A phenylalanine flanked by leucines and arginines marks this site on a DUF2769 domain-containing protein from Methanomicrobiales, and the binder is a nanobody. Every structure and outcome here comes from computation, and none from experiment.

The target sequence is: MIPATADVPPDTEENREICRKYCTICPTYKANHLEQHEPDVLFCTRGRSSCPDKKEVRCFCLGCELFLKYHLRLAYYCTKGR

The starting nanobody is: EVQLLESGGGEVQPGGSLRLSCAASGFTLRDDTVHWYRQAPGKQREWVSTIDIFGQILYASSVKGRFTISRDNAKNTLYLQMSSLRAEDTAVYYCAKTNFEARYFEDFFYWGQGTLVTVKP

The predicted pose of the binder on its target:
Amino acid sequence: MIPATADVPPDTEENREICRKYCTICPTYKANHLEQHEPDVLFCTRGRSSCPDKKEVRCFCLGCELFLKYHLRLAYYCTKGR
Amino acid sequence: EVQLLESGGGEVQPGGSLRLSCAASGFTLRDDTVHWYRQAPGKQREWVSTIDIFGQILYASSVKGRFTISRDNAKNTLYLQMSSLRAEDTAVYYCAKTNFEARYFEDFFYWGQGTLVTVKP
């Protein structure tokens, strides 16, 4: 588990569901089948996916509610992490 | 090419109302994530409101209940209806579209040029 030493979205069921809604339609998430790996959602909080050889396509997190509210500044948390 | 043109800014008294418009071209407003941001003198640009790609409407806590975001898909125009205006709402208001091709923070948004809203004391 990655310690929360910076201002990040809390790991809650609500935030996981917000993320899952975006991930379901996200080209990068789908192309890499990230639902099959851990973490499976909420990468901005939980760190990058363990999926090997990830391909970056487009990042739909840039329009995500969590990005707006927590002022997130990176794209591709799912592939690159924090 | 993506273009956003804000209009409707001006001076208004406290408690007053104003409607901002943002004419969009180069993309279909209904299919994208679109926002209002604002920047007061000497402050960082601040998120105000969003319509996301699911059609969900989001507001910053500072404007919730006073501002209403909407769009007219036939005119490809985004609106911000502002009510109960306060001195702290004085800012340049920007229309924005998320750039889903971005990799770096500097490119996360396409921005309009802004329209000034001044709430007089």

Numbering runs sequentially along each chain, without an antibody scheme. Each round modifies the best design so far, called the reference, and is judged against it.

Round 1 makes E101D in CDR3, and what it produces is much weaker predicted binding. The binder's Glu101 lies against the target's Arg58 and forms a salt bridge with it, whereas the variant cannot be placed reliably. Aspartate keeps the charge with one methylene less, but the contacts do not show why that costs so much here.

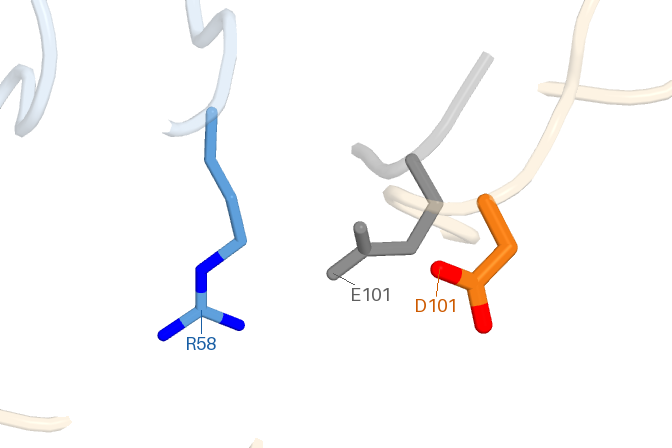
E101D beside target Arg58, with the old side chain in gray, the new one in orange and the target in blue. Dashes in these pictures mark polar contacts in a single prediction; the discussion ignores those that don't recur across predictions.

Round 2 pairs F54G with F100M, which in silico should lower affinity sharply. Phe54 in CDR2 covers the target's Lys21, Tyr22 and Ile25, while Phe100 in CDR3 meets the target's Phe60. No dependable pose remains. Losing two rings plausibly removes too much nonpolar surface, though their shares cannot be separated.

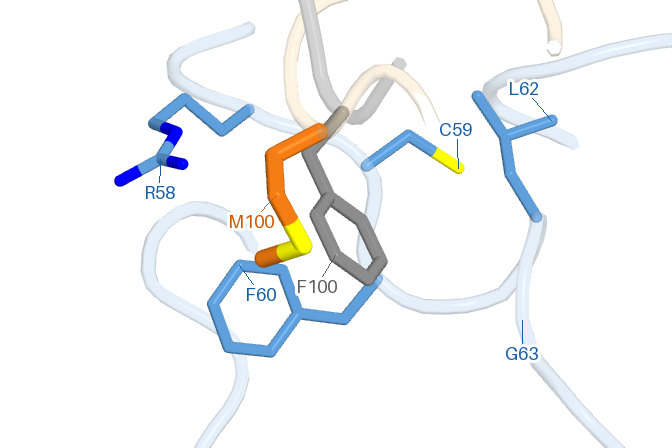
F100M overlaid on the earlier pose, with target Arg58, Cys59, Phe60, Leu62 and Gly63.

In round 3, F105Y greatly weakens predicted binding. Phe105 in CDR3 rests against the target's Arg73, a common pairing of an aromatic ring with arginine. Tyrosine adds only a hydroxyl, yet the variant has no convincing placement, so the cause stays unclear.

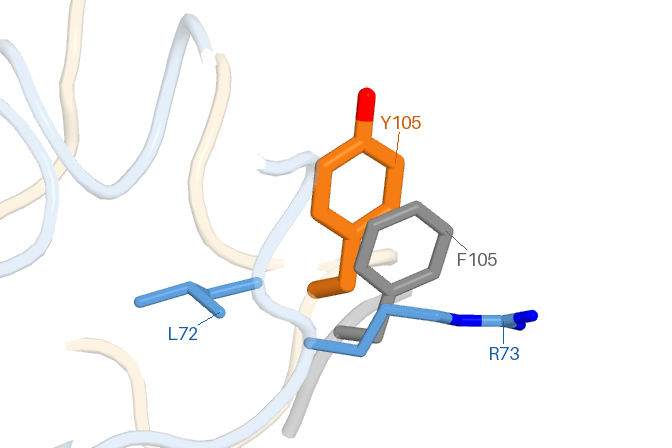
F105Y overlaid on the earlier pose, near target Leu72 and Arg73.

Round 4 tries F105P, giving a weaker predicted hit than the reference. The nanobody docks differently, with proline against the target's Phe67 and Leu68 instead of Arg73. Proline restricts the backbone, so it may reshape CDR3.

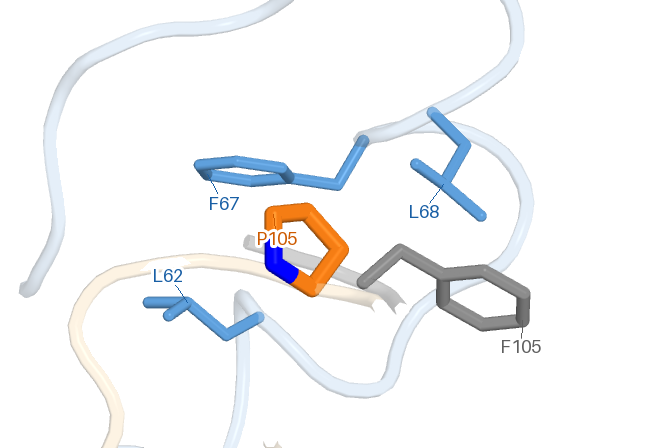
F105P with target Leu62, Phe67 and Leu68, the old binder superposed on the new pose.

Round 5 combines F54Y and R103F, and the result is much weaker modelled binding. Arg103 in CDR3 forms a salt bridge with the target's Glu56 and leans on its Tyr76, although the target's positive Lys80 is close. Phenylalanine would remove that possible repulsion along with the bridge. With the ring over target Tyr22 also altered and no trustworthy pose, neither substitution can be singled out.

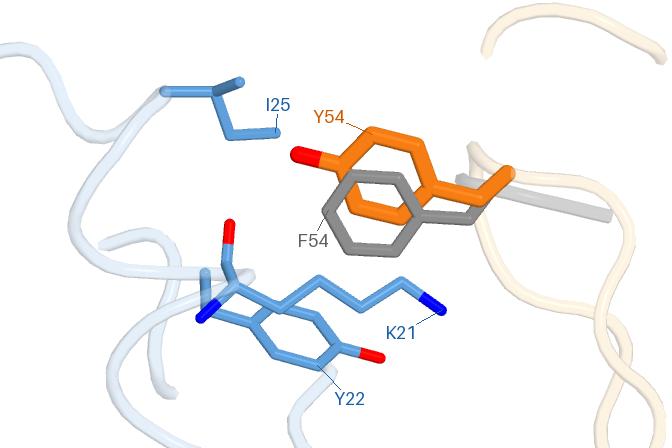
F54Y overlaid on the earlier pose, with target Lys21, Tyr22 and Ile25.

Round 6 brings F100I and F105Y, which are expected to lower affinity. They alter the rings that meet the target's Phe60 and Arg73, and again the placement is uncertain. The drop is smaller than with F105Y alone, which the contacts do not explain.

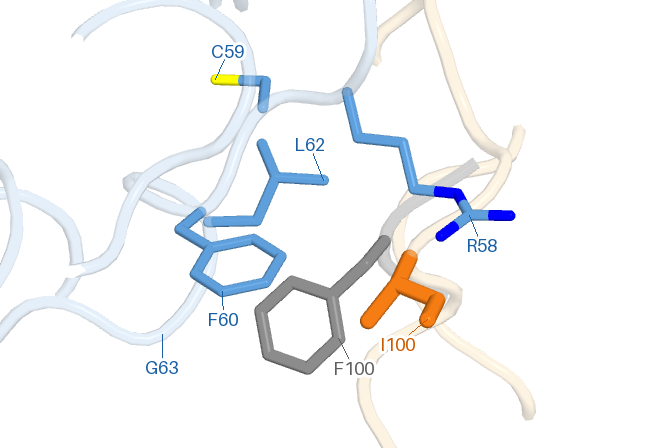
F100I among target Arg58, Cys59, Phe60, Leu62 and Gly63.

In round 7, T33S with E101D improves predicted binding. Ser33 in CDR1 only grazes the target's Gly63, as threonine does, and Asp101 keeps the salt bridge to target Arg58 without glutamate's packing. The binder's Phe100 gains a backbone-to-backbone hydrogen bond with target Cys59 and settles against Gly63.

Since E101D alone fares badly, T33S makes the difference in this background. Perhaps removing a methyl group gives CDR3 room to seat itself. Both substitutions enter the reference.

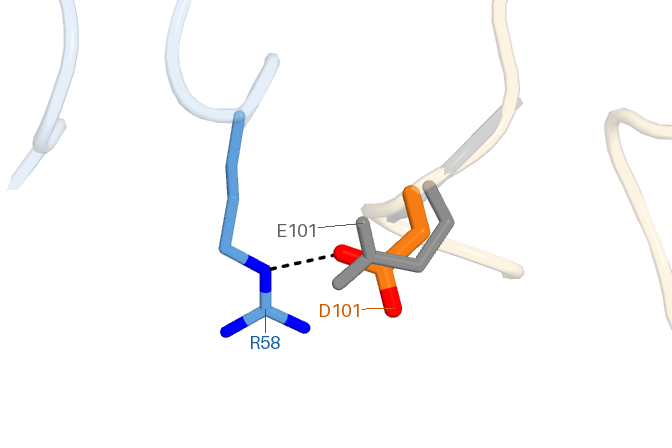
E101D next to target Arg58.

Round 8, with F54D and R103A, yields a far weaker predicted hit than the reference. Aspartate puts a charge where a ring covers the target's Tyr22 and Ile25, and alanine cannot bridge to its Glu56. Either could hurt, but there is no reliable pose to distinguish them.

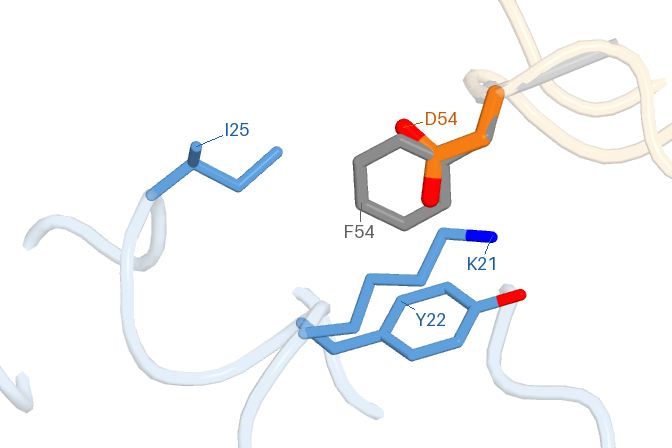
F54D overlaid on the earlier pose, with target Lys21, Tyr22 and Ile25.

What A102L produces in round 9 is weaker computed binding. Ala102 in CDR3 just brushes the target's Leu62, Ala75 and Tyr76, and leucine makes fuller contact with Leu62. However, three binder residues lose polar links to the target: Gln56 to Glu65, Phe100 to Cys59, and Arg103 to Glu56. The added bulk probably displaces the loop, so an apparent gap is not always worth filling.

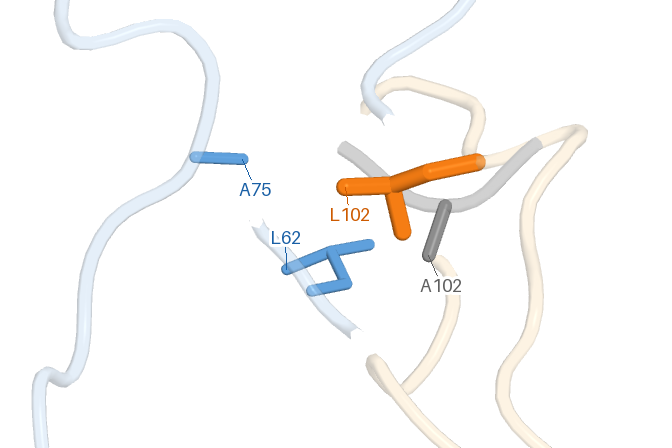
A102L beside target Leu62 and Ala75.

Round 10 puts D52S and F54Y into CDR2, and in silico they should reduce affinity. Asp52 hydrogen-bonds to the target's Tyr22, which serine hardly reaches, while Tyr54 covers the same residues as phenylalanine. The binder's Gln56 also loses its bond to target Glu65, and Phe100 leaves target Gly63. The missing Asp52 bond is a reasonable suspect, but it is not tested alone.

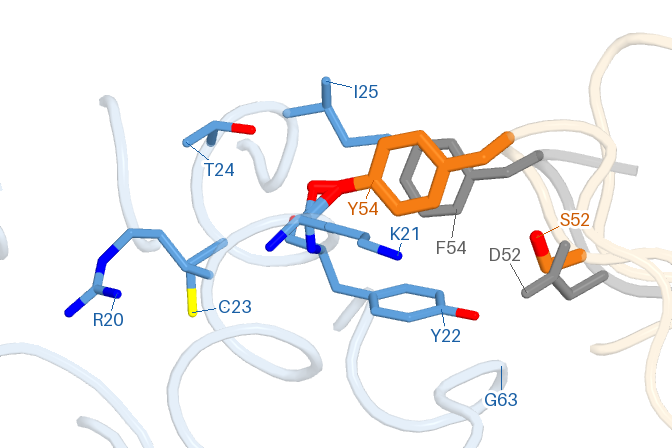
F54Y and D52S with the target stretch from Arg20 to Ile25, plus Gly63.

In round 11, S33F with F108E severely weakens modelled binding. Phe108 in CDR3 nestles among the target's Leu62, Phe67, Arg73, Leu74 and Ala75, and glutamate retains only Leu62. Phe33 reaches target Tyr22 and Gly63, and new contacts appear nearby, including a hydrogen bond from binder Gln56 to target Lys21. Meanwhile, the binder's Ile53 leaves Tyr22, and Phe100 shifts toward target Arg58, losing Cys59 and Gly63. A charge in a largely greasy patch and crowding at position 33 may both contribute.

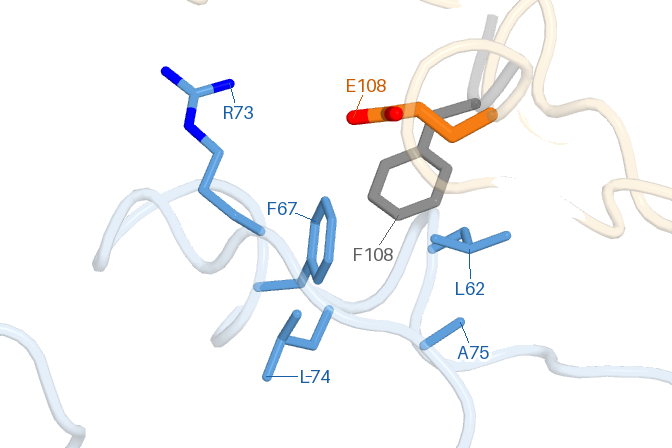
F108E among target Leu62, Phe67, Arg73, Leu74 and Ala75.

Round 12, with T50S and F105D, gives a stronger predicted hit than the reference. Thr50 in CDR2 presses on the target's Leu68, which serine only skims. Asp105 gives up the ring's contact with target Arg73 and finds no lasting partner, while the binder's Asp52 now sits snugly against target Tyr22. Both edited sites lose contact, so a small resettling of the interface may be responsible. The pair is carried forward.

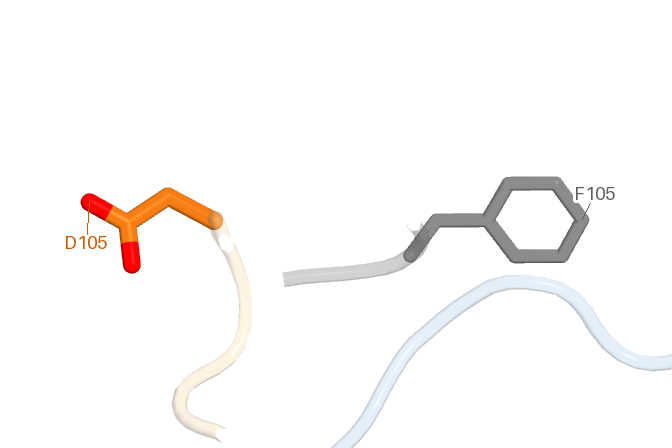
F105D with the old binder superposed on the new pose and no target residue near enough to draw.

Round 13 introduces D101I and F108E, producing much weaker predicted binding. Ile101 touches the target's Arg58 but cannot form the salt bridge. Glu108 keeps target Leu62, Phe67 and Arg73 but loses Leu74 and Ala75, and the binder's Phe100 slips off Gly63. Both variants containing F108E fare very poorly, which suggests that the patch prefers a ring, without isolating the effect.

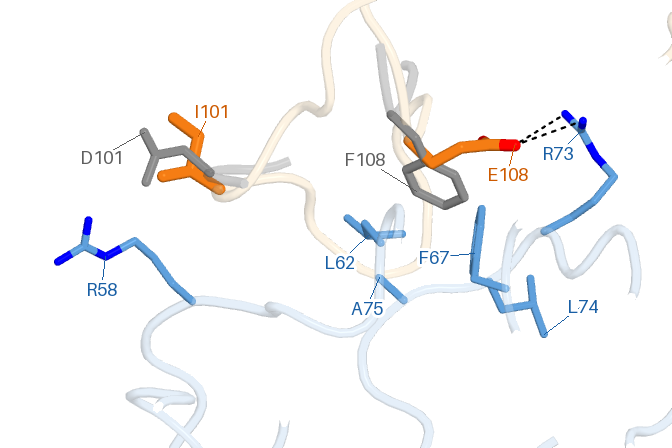
F108E and D101I with target Arg58, Leu62, Phe67, Arg73, Leu74 and Ala75.

Round 14 makes F100L, which by computation should lower affinity. Leucine still meets the target's Phe60 and also touches its Arg58, but the Cys59 backbone bond and the Gly63 contact disappear. Hydrophobicity alone seems insufficient: a flat ring may fit against glycine in a way that lets the two backbones pair.

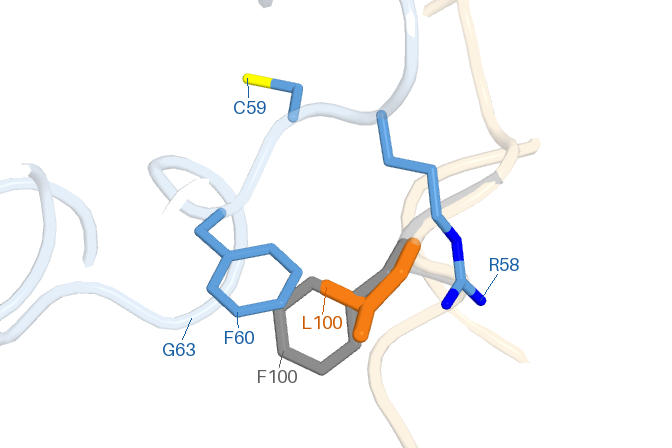
F100L with target Arg58, Cys59, Phe60 and Gly63.

In round 15, L58R in CDR2 greatly weakens predicted binding. The binder's Leu58 lies along the target's Glu65. Arginine keeps that contact and adds a salt bridge, but it also approaches the target's positive Lys21. Although binder Gln56 gains a hydrogen bond to that lysine, framework Trp47 lifts off target Leu68 and Lys69, and Asp52 loses its packing against Tyr22. Repulsion and lost packing appear to outweigh the new polar bonds.

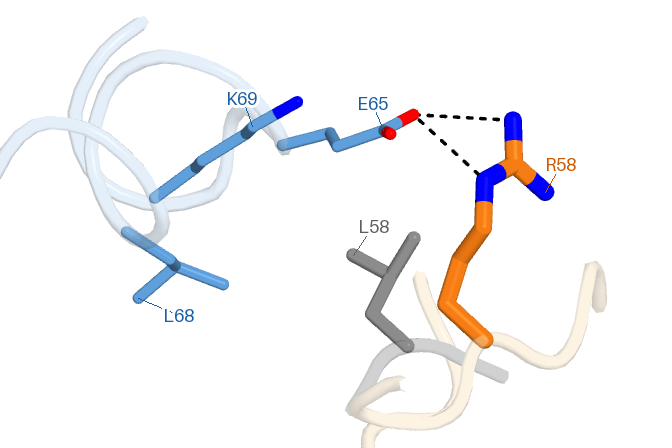
L58R near target Glu65, Leu68 and Lys69.

Round 16 applies D105F, giving a stronger predicted hit than the reference. Where aspartate has no stable partner, the restored ring lies against the target's Arg73, which apparently suits a phenyl ring better than an opposite charge. The substitution is kept. This design differs from the round 7 reference only by T50S, so the gain in round 12 can now be credited to Ser50.

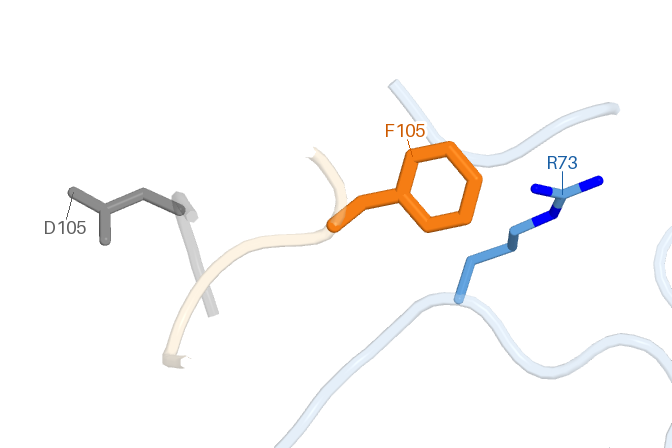
D105F beside target Arg73, the old binder superposed on the new pose.

The best design overall is the one from round 16. It carries T33S, T50S and E101D, has a confidently modelled interface, and is predicted to bind far better than the start.

Its sequence is: EVQLLESGGGEVQPGGSLRLSCAASGFTLRDDSVHWYRQAPGKQREWVSSIDIFGQILYASSVKGRFTISRDNAKNTLYLQMSSLRAEDTAVYYCAKTNFDARYFEDFFYWGQGTLVTVKP

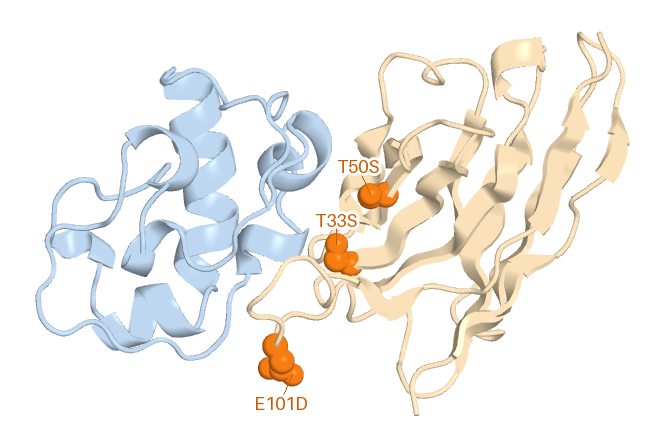
The whole final complex, with the target in pale blue, the binder in pale orange and side chains that differ from the start as orange spheres.

For this target, the predictions favor a binder built around phenylalanines: Phe54 over the target's Lys21, Tyr22 and Ile25, Phe100 on its Phe60 and Gly63, Phe105 on its Arg73, and Phe108 in the patch around its Leu62 and Phe67. Single substitutions support positions 100 and 105, while the case for 54 and 108 rests on paired changes. The binder's His35 and Trp47 cover target Leu68, and its Leu58 lies along Glu65.

Around that core, the favored polar links from binder to target are Asp52 to Tyr22, Gln56 to Glu65, Thr98 to the Leu62 backbone, the Phe100 backbone to Cys59, Asp101 to Arg58, and Arg103 to Glu56. The models prefer small side chains at binder positions 33, 50 and 102, and Asp101 does well only alongside Ser33. They disfavor replacing the rings with charged or smaller residues, putting tyrosine at 105, and adding bulk at 102 or arginine at 58, where a new contact comes at the expense of existing ones.